# Substitutions at a nanobody interface with a DUF4176 protein

The starting design was a 126-residue nanobody that could not be placed with confidence on its target, a DUF4176 domain-containing protein from Bacilli. All structures and changes in binding described here were computed, and none was checked by experiment.

Target sequence, possibly one domain of the protein: MSEKLYPLGTVVYLKEGTEKLMIIGRGVVYQDQETNSEMFVDYMGCLYPSGINPNNTIFFNQENIDRVVFKGFVDEEEERFIEIYQNWEKSLSIPKKKID

Starting nanobody: EVQLVESGGGLVQPGGSLRLSCAASGFTINAFDAIHWVRRAPGKGEELVARITLINGATYYADSVKGRFTISADISKNTAYLQMNSLRVEDTAVYYCARSPAFRTIFDPPNPFQHWGQGTLVTVSS

Predicted complex (target, then binder):
Amino acid sequence: MSEKLYPLGTVVYLKEGTEKLMIIGRGVVYQDQETNSEMFVDYMGCLYPSGINPNNTIFFNQENIDRVVFKGFVDEEEERFIEIYQNWEKSLSIPKKKID
Amino acid sequence: EVQLVESGGGLVQPGGSLRLSCAASGFTINAFDAIHWVRRAPGKGEELVARITLINGATYYADSVKGRFTISADISKNTAYLQMNSLRVEDTAVYYCARSPAFRTIFDPPNPFQHWGQGTLVTVSS
Repeated sequence: MSEKLYPLGTVVYLKEGTEKLMIIGRGVVYQDQETNSEMFVDYMGCLYPSGINPNNTIFFNQENIDRVVFKGFVDEEEERFIEIYQNWEKSLSIPKKKID
Repeated sequence: EVQLVESGGGLVQPGGSLRLSCAASGFTINAFDAIHWVRRAPGKGEELVARITLINGATYYADSVKGRFTISADISKNTAYLQMNSLRVEDTAVYYCARSPAFRTIFDPPNPFQHWGQGTLVTVSS
């Protein structure tokens, strides 16, 4: 039921994390070191409130989130994006990377 | 014009060292780039030698060079490097650097390696 991605701009704490992260990317595909193939994660986040830099950008998935501090902006474009994402995820065309 | 320019190749004896440079022109190397070193030896296809993903510093090395080669980047100089130590005759090749985005969204098409320039020849012989 609550399988929807959180909107961009959402601020969270991760399990075992002590710092707030802001969601700045979703459905992120990258070349994985272990498999040497494409994999994806739900989210790319940066430290709140300082923002993006190479040392503070973190990949994570829905199951890594401990608590939502602030839920980001939602409009009709966001609703359409979520529908497309859910349909793509059902196809499982690129494997999801588990993040510990 | 967007280009990567390789330099630093040359003739070296086995066991020697060389440092290759990959200077970017027409764009700025940033956290969202991955830089690759690819080599082509005579009579062989292309081999991915090393990659650095700048957003998290993750590196990859081919088994044939692991422990001997080190990839790095200096964003302030807009340049990536390949430090090659303990060189062997089998490392003889033309070395190319290439850029790709470090990541994409699930809706974007895959990004192939991009090669800019002529490469730099490394010859290892006694």

Numbering runs sequentially along each chain and follows no antibody scheme. Residues belong to the nanobody, whose binding loops are CDR1, CDR2 and CDR3, unless identified as the target's. Each design was made from, and compared with, the best one so far, called the working design.

## 1. Phe107Ile

Phe107 in CDR3, whose partners were unknown in the starting design, became isoleucine. Once Phe107Ile was introduced, the predicted interaction persisted essentially unaltered. The nanobody still lacked a reliable placement, so contacts could not explain the result. Phenylalanine stayed.

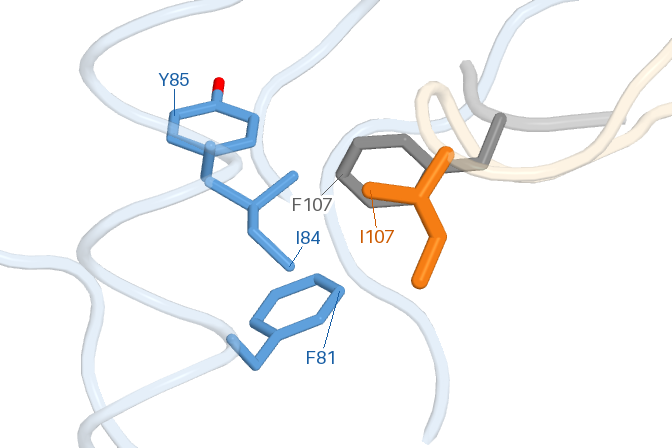
Phe107Ile is shown with the old side chain in gray, the new one in orange, and target Phe81, Ile84 and Tyr85 in blue. Dashes in these pictures mark polar contacts in a single prediction; a bond that most other predictions lack is treated as absent in the text.

## 2. Ile106Phe

The neighboring Ile106, also without assignable partners, was exchanged for an aromatic residue. Think of Ile106Phe as a neutral substitution for predicted binding. Phe106 formed a backbone-to-backbone hydrogen bond with target Gly27 and lay against that glycine and target Phe81, Ile84, Tyr85 and Trp88. This helical, largely aromatic patch was a plausible home for a nonpolar side chain, but the ring brought no clear advantage and was not kept.

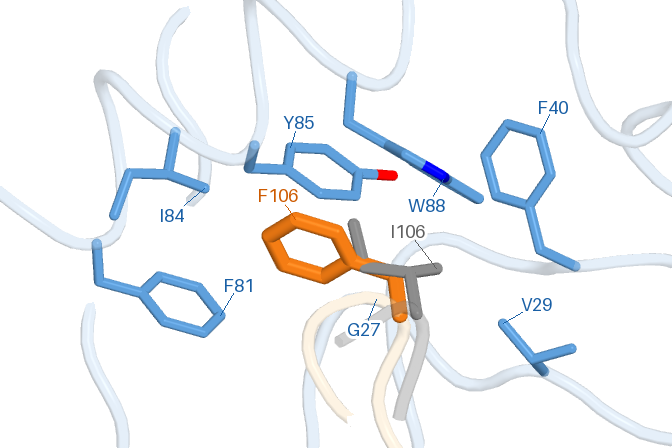
Ile106Phe is shown with target Gly27, Val29, Phe40, Phe81, Ile84, Tyr85 and Trp88.

## 3. Ala31Gly

Ala31 in CDR1, which had no dependable contacts to inspect, lost its methyl group. According to the prediction, the Ala31Gly variant bound the target better than the starting design. The backbone of Gly31 hydrogen-bonded to target Asn55. Glycine's small size and conformational freedom may have let CDR1 settle against this target loop. The variant became the working design.

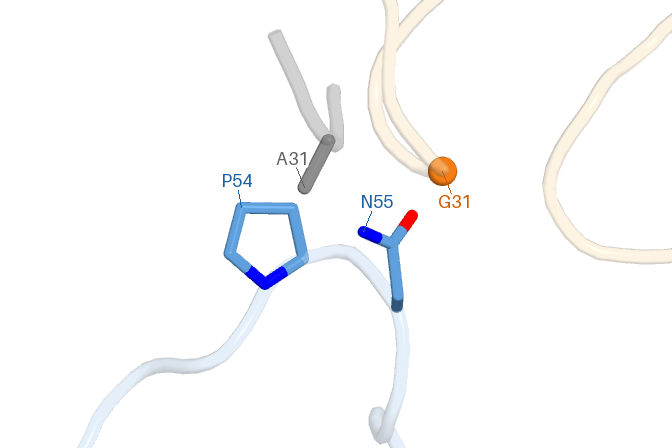
Ala31Gly is shown beside target Pro54 and Asn55.

## 4. Phe103Trp

Phe103 in CDR3 rested on target Val28, Tyr30 and Met44, all in strands. Once Phe103Trp was introduced, the modelled interaction weakened. The nanobody could no longer be positioned reliably. Tryptophan's larger double ring may have been too bulky for this nonpolar surface, and the substitution was dropped.

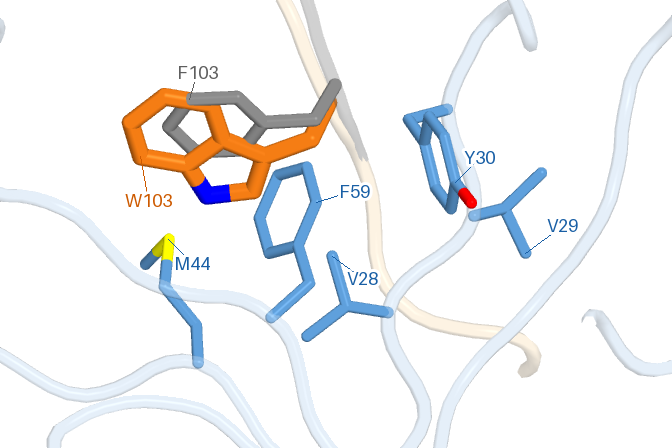
Phe103Trp is shown with target Val28, Val29, Tyr30, Met44 and Phe59.

## 5. Gly31Ala/Ile106Pro/Pro112Ala

This design restored alanine at position 31 and altered two CDR3 residues. Gly31 had bonded to target Asn55, while Pro112 had no lasting partner. Ile106 had paired its backbone with target Gly27 and packed against target Gly27, Val29, Phe40, Tyr85, Trp88 and Leu92.

Think of this combination as a large downgrade to predicted binding. No trustworthy placement remained, and the design was discarded. Proline lacks an amide hydrogen and restricts the backbone, so it may have broken the pairing with target Gly27. Undoing the helpful glycine probably also cost something, but the effects could not be separated.

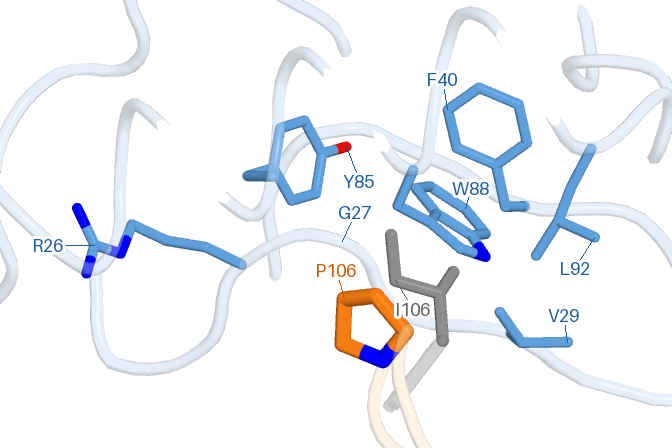
Ile106Pro is shown with target residues including Gly27, Val29, Phe40, Tyr85, Trp88 and Leu92.

## 6. Asp108Glu

Asp108 in CDR3, which made no consistent contact with the target, was lengthened by one methylene group. According to the prediction, the Asp108Glu variant bound about as well as the working design. Glu108 found no partner either, and preserving the charge away from the interface presumably changed little. Aspartate was retained.

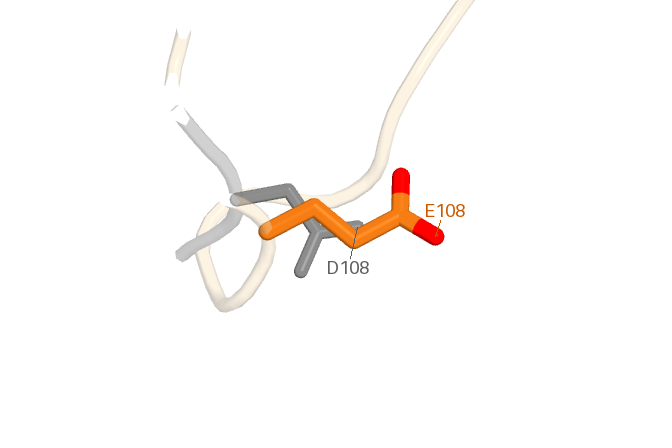
Asp108Glu is shown with no target residue near enough to draw.

## 7. Gly31Ser/Ala102Ser/Pro109Asp

Before these substitutions, Gly31 held its backbone bond to target Asn55. In CDR3, Ala102 only grazed target Val29, Tyr30 and Gln31, and Pro109 had no stable contact. Once all three were replaced, the computed interaction weakened.

Ser31 lay against target Pro54 and hydrogen-bonded to target Asn55, Ser102 grazed the same residues as before, and Asp109 remained unengaged. Elsewhere, the backbone bonds from Asn56 to target Gln33 and from Thr59 to target Asn36 disappeared, as did the packing of Ile106 on target Phe40. These scattered losses suggested a shift in how the loops sat, though no single substitution could be blamed. None was kept.

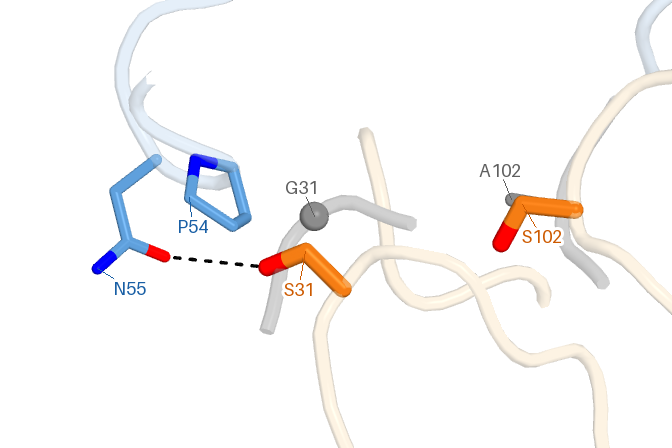
Gly31Ser and Ala102Ser are shown with target Pro54 and Asn55.

## 8. Thr53Ser/Ser100Gly/Phe103Ile

Three side chains became smaller. Thr53 in CDR2 had brushed target Gln31, Ser100 in CDR3 had no regular partner, and Phe103 had covered target Val28, Tyr30 and Met44. Think of the set as an upgrade to predicted binding.

Ile103 packed against target Val28, Met44 and Phe59, while Ser53 and Gly100 made no lasting contacts. The backbone bond of Thr59 moved from target Asn36 to target Gln31. In CDR1, Asn30 left target Pro54 and Gly31 lost its bond to target Asn55. A compact, branched residue at 103 may have fitted the strands better, consistent with the tryptophan result, although its contribution was not isolated. All three substitutions entered the working design.

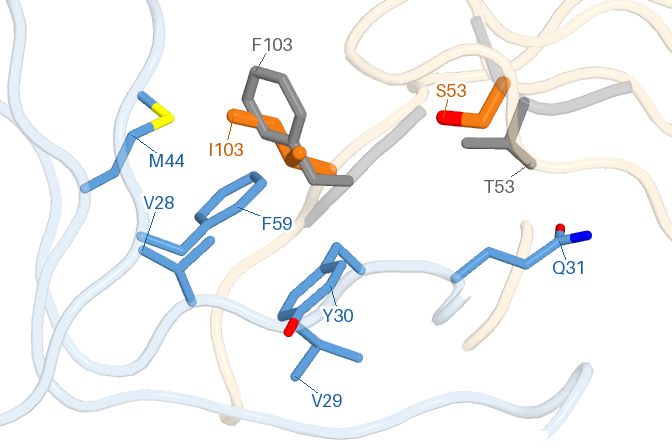
Phe103Ile and Thr53Ser are shown with target Val28, Val29, Tyr30, Gln31, Met44 and Phe59.

## 9. Phe32Tyr/Gly57Asp/Ala58Ser

Phe32 in CDR1 sat against target Ile52 and Pro54. In CDR2, Gly57 skimmed target Gln33, and Ala58 packed against target Gln31 and Gln33. According to the prediction, the variant with more polar residues at all three positions bound worse than the working design.

Tyr32 kept the same partners, but Asp57 and Ser58 made only glancing contacts. Asn56 exchanged its hydrogen bonds with target Gln31 and Gln33 for bonds to the backbone of target Pro54 and Thr57. Thr59 lost its bond to target Gln31, while Tyr60 met target Asn36. CDR2 seemed to have slipped from a better seat, and the design was set aside.

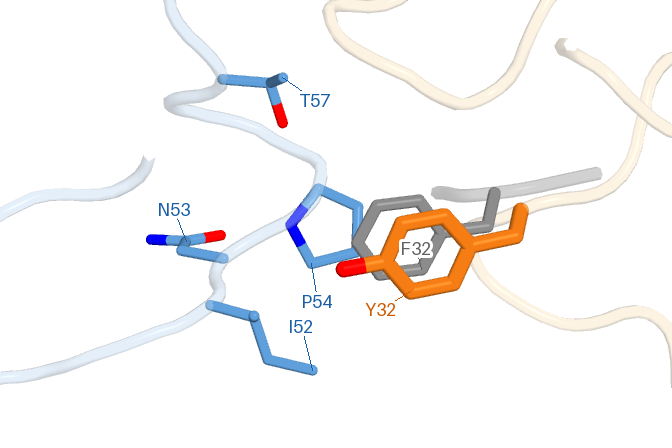
Phe32Tyr is shown with target Ile52, Asn53, Pro54 and Thr57.

## 10. Pro112Thr

Pro112, late in CDR3, had no persistent contact with the target. Once Pro112Thr was introduced, the predicted interaction strengthened. Thr112 was equally unengaged, so contacts did not explain the gain. Removing the proline ring may have let the loop adopt a more suitable shape. The substitution was carried forward.

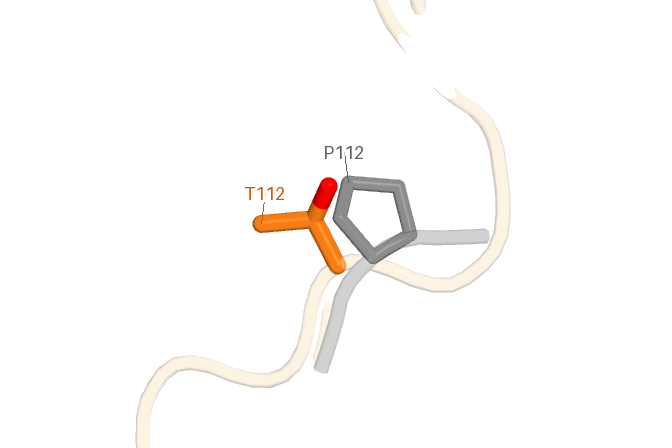
Pro112Thr is shown without target residues, as none lay close enough.

## 11. Asn56Thr/Thr59Ser/Arg104Phe

In CDR2, Asn56 hydrogen-bonded to target Gln31 and Gln33, and the Thr59 backbone bonded to target Gln31. Arg104 in CDR3 lay along target Val29, paired backbones with it, and formed a salt bridge with target Glu38. Think of replacing these three as a severe downgrade to modelled binding.

Phe104 preserved both interactions with target Val29 but could not form the salt bridge. Thr56 kept the bond to target Gln31 and packed against target Tyr30, without bonding to target Gln33. Ser59 touched the target only lightly. Ala58 also lost its packing on target Gln33, and Ile106 on target Leu92. Losing the charge pair and loosening CDR2 probably both contributed. The working design stood.

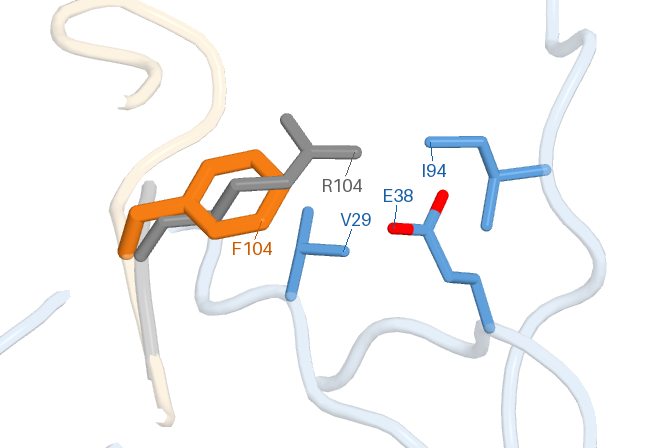
Arg104Phe is shown with target Val29, Glu38 and Ile94.

## 12. Ile29Phe

Ile29 in CDR1, without a regular target partner, became phenylalanine. According to the prediction, this variant bound much as the working design did. Phe29 did not engage the target either, suggesting that the loop tolerated either hydrophobic residue. Isoleucine remained.

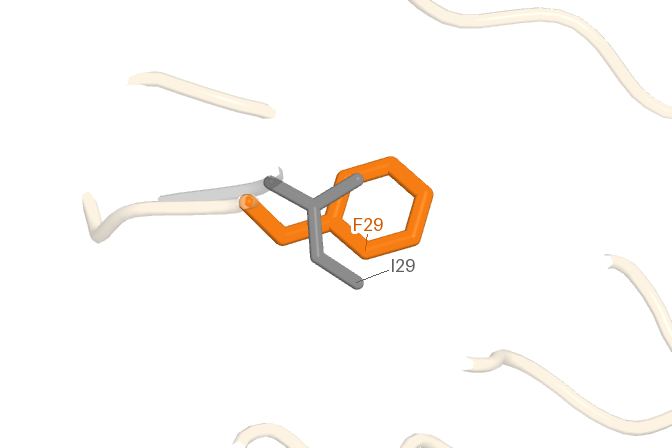
Ile29Phe is shown with no target residue in drawing range.

## 13. Asp108Glu

Asp108, still without a stable contact, was again changed to glutamate, now in a remodelled CDR3. Once Asp108Glu was introduced, the computed interaction stayed about the same. Glu108 again had no partner, so the length of this acidic side chain appeared unimportant in both backgrounds. It was not adopted.

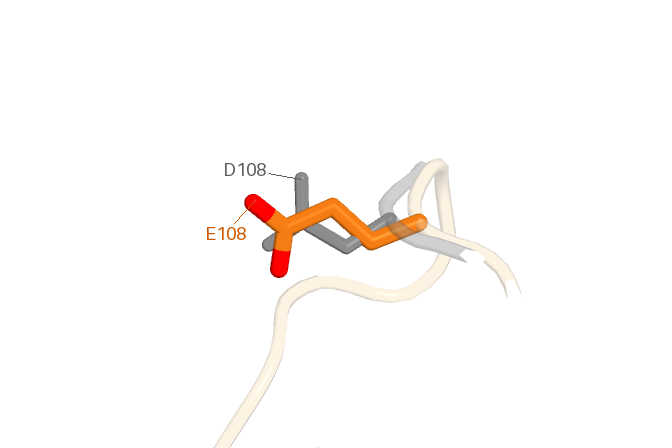
Asp108Glu is shown in the later background, with no target residue close enough to include.

## 14. Ile55Leu/Pro109Glu/Phe113Ile

Ile55 in CDR2 leaned on target Thr57, whereas Pro109 and Phe113 in CDR3 had no sustained contacts. Think of these three substitutions together as an upgrade to expected binding.

Leu55 reached target Tyr30 and Phe59 as well as target Thr57. Asn30 regained its packing on target Pro54, and Gly31 its bond to target Asn55. Leucine branches farther from the backbone than isoleucine, which may have helped it reach the aromatic rings. The CDR3 substitutions could also have helped indirectly, as Pro112Thr apparently had. All three joined the working design.

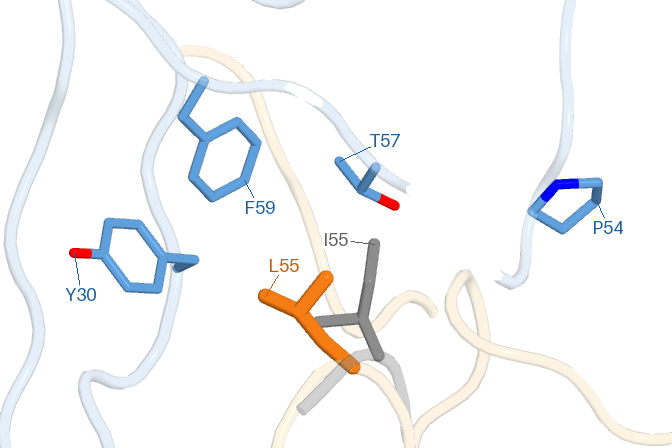
Ile55Leu is shown with target Tyr30, Pro54, Thr57 and Phe59.

## 15. Asn30Val/Asn56Arg/Arg104Thr

Asn30 rested on target Pro54, Asn56 bonded to target Gln31 and Gln33, and Arg104 held target Val29 and Glu38. According to the prediction, the variant replacing all three bound far worse than the working design.

Its placement was too uncertain to assign contacts. Threonine could not supply the positive charge at 104, and arginine may have been too long for the close hydrogen bonding at 56. Design 11 had also changed both positions, so their individual importance remained unresolved. Nothing was carried forward.

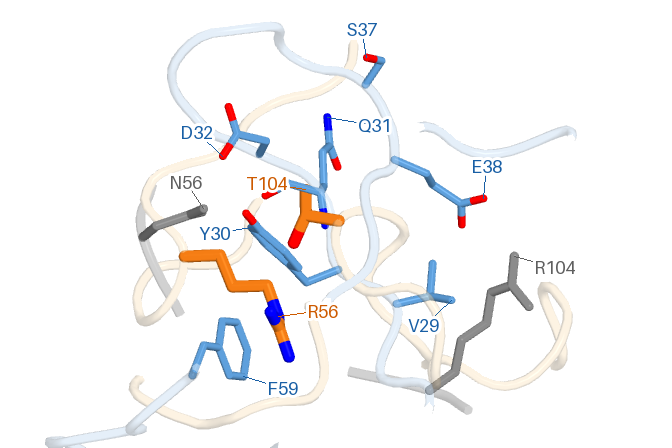
Asn56Arg and Arg104Thr are laid onto the earlier design's pose, near target residues including Val29, Tyr30, Gln31 and Glu38.

## 16. Ala58Arg/Thr59Asn/Thr105His

Ala58 nestled against target Gln31 and Gln33, and Thr59 bonded to target Gln31. Thr105 in CDR3 lightly met target Arg26, Gly27 and Val29. Once the three substitutions were introduced, the predicted interaction weakened sharply.

Arg58 packed against target Gln33 and made a backbone bond to it, and His105 bonded to the backbone of target Arg26. Tyr60 gained packing on target Asn36, and Ile106 on target Phe40. However, Asn59 merely brushed target Gln33, Arg51 lost its bond to target Gln31, and Leu55 left target Tyr30 and Thr57. The new contacts apparently did not compensate for disturbing CDR2, perhaps through the added bulk at 58. The design was not kept.

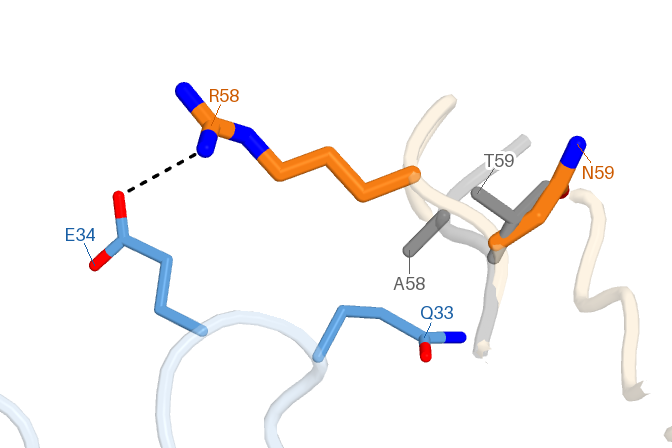
Ala58Arg and Thr59Asn are shown near target Gln33 and Glu34, with the old binder laid onto the new pose.

## The final design and what the target favored

Design 14 was the best overall, carrying Ala31Gly/Thr53Ser/Ile55Leu/Ser100Gly/Phe103Ile/Pro109Glu/Pro112Thr/Phe113Ile. It was predicted to bind far better than the start, with moderate confidence in its modelled interface.

Final nanobody: EVQLVESGGGLVQPGGSLRLSCAASGFTINGFDAIHWVRRAPGKGEELVARISLLNGATYYADSVKGRFTISADISKNTAYLQMNSLRVEDTAVYYCARGPAIRTIFDEPNTIQHWGQGTLVTVSS

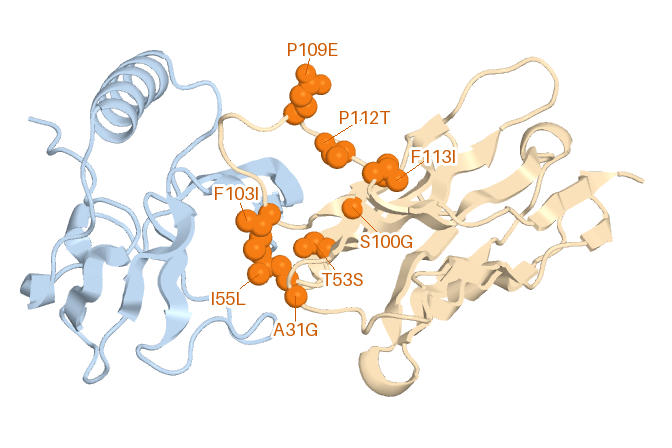
The final complex is shown with the target in pale blue, the binder in pale orange, and side chains that differ from the start as orange spheres.

The predictions favored a CDR3 whose backbone paired with target Gly27 and Val29 through positions 106 and 104, with a positive side chain at 104 facing target Glu38. Hydrophobic Ile106 and Phe107 covered the target's helical patch of Phe81, Ile84, Tyr85 and Trp88. Medium-sized aliphatic residues, Ile103 and Leu55, met around target Phe59, although each had arrived with other substitutions.

In CDR1, the predictions favored glycine at 31 beside target Asn55, with Asn30 and Phe32 against target Pro54. In CDR2, they favored keeping the hydrogen bonds of Arg51, Asn56 and Thr59 and a small Ala58 around target Gln31 and Gln33. Away from the interface, threonine was preferred to proline at 112.

The predictions argued against tryptophan at 103. On the less direct evidence of combined substitutions, they also disfavored proline at 106, a side chain at 31, replacing Asn56 and Arg104, and larger or charged residues at 57 and 58.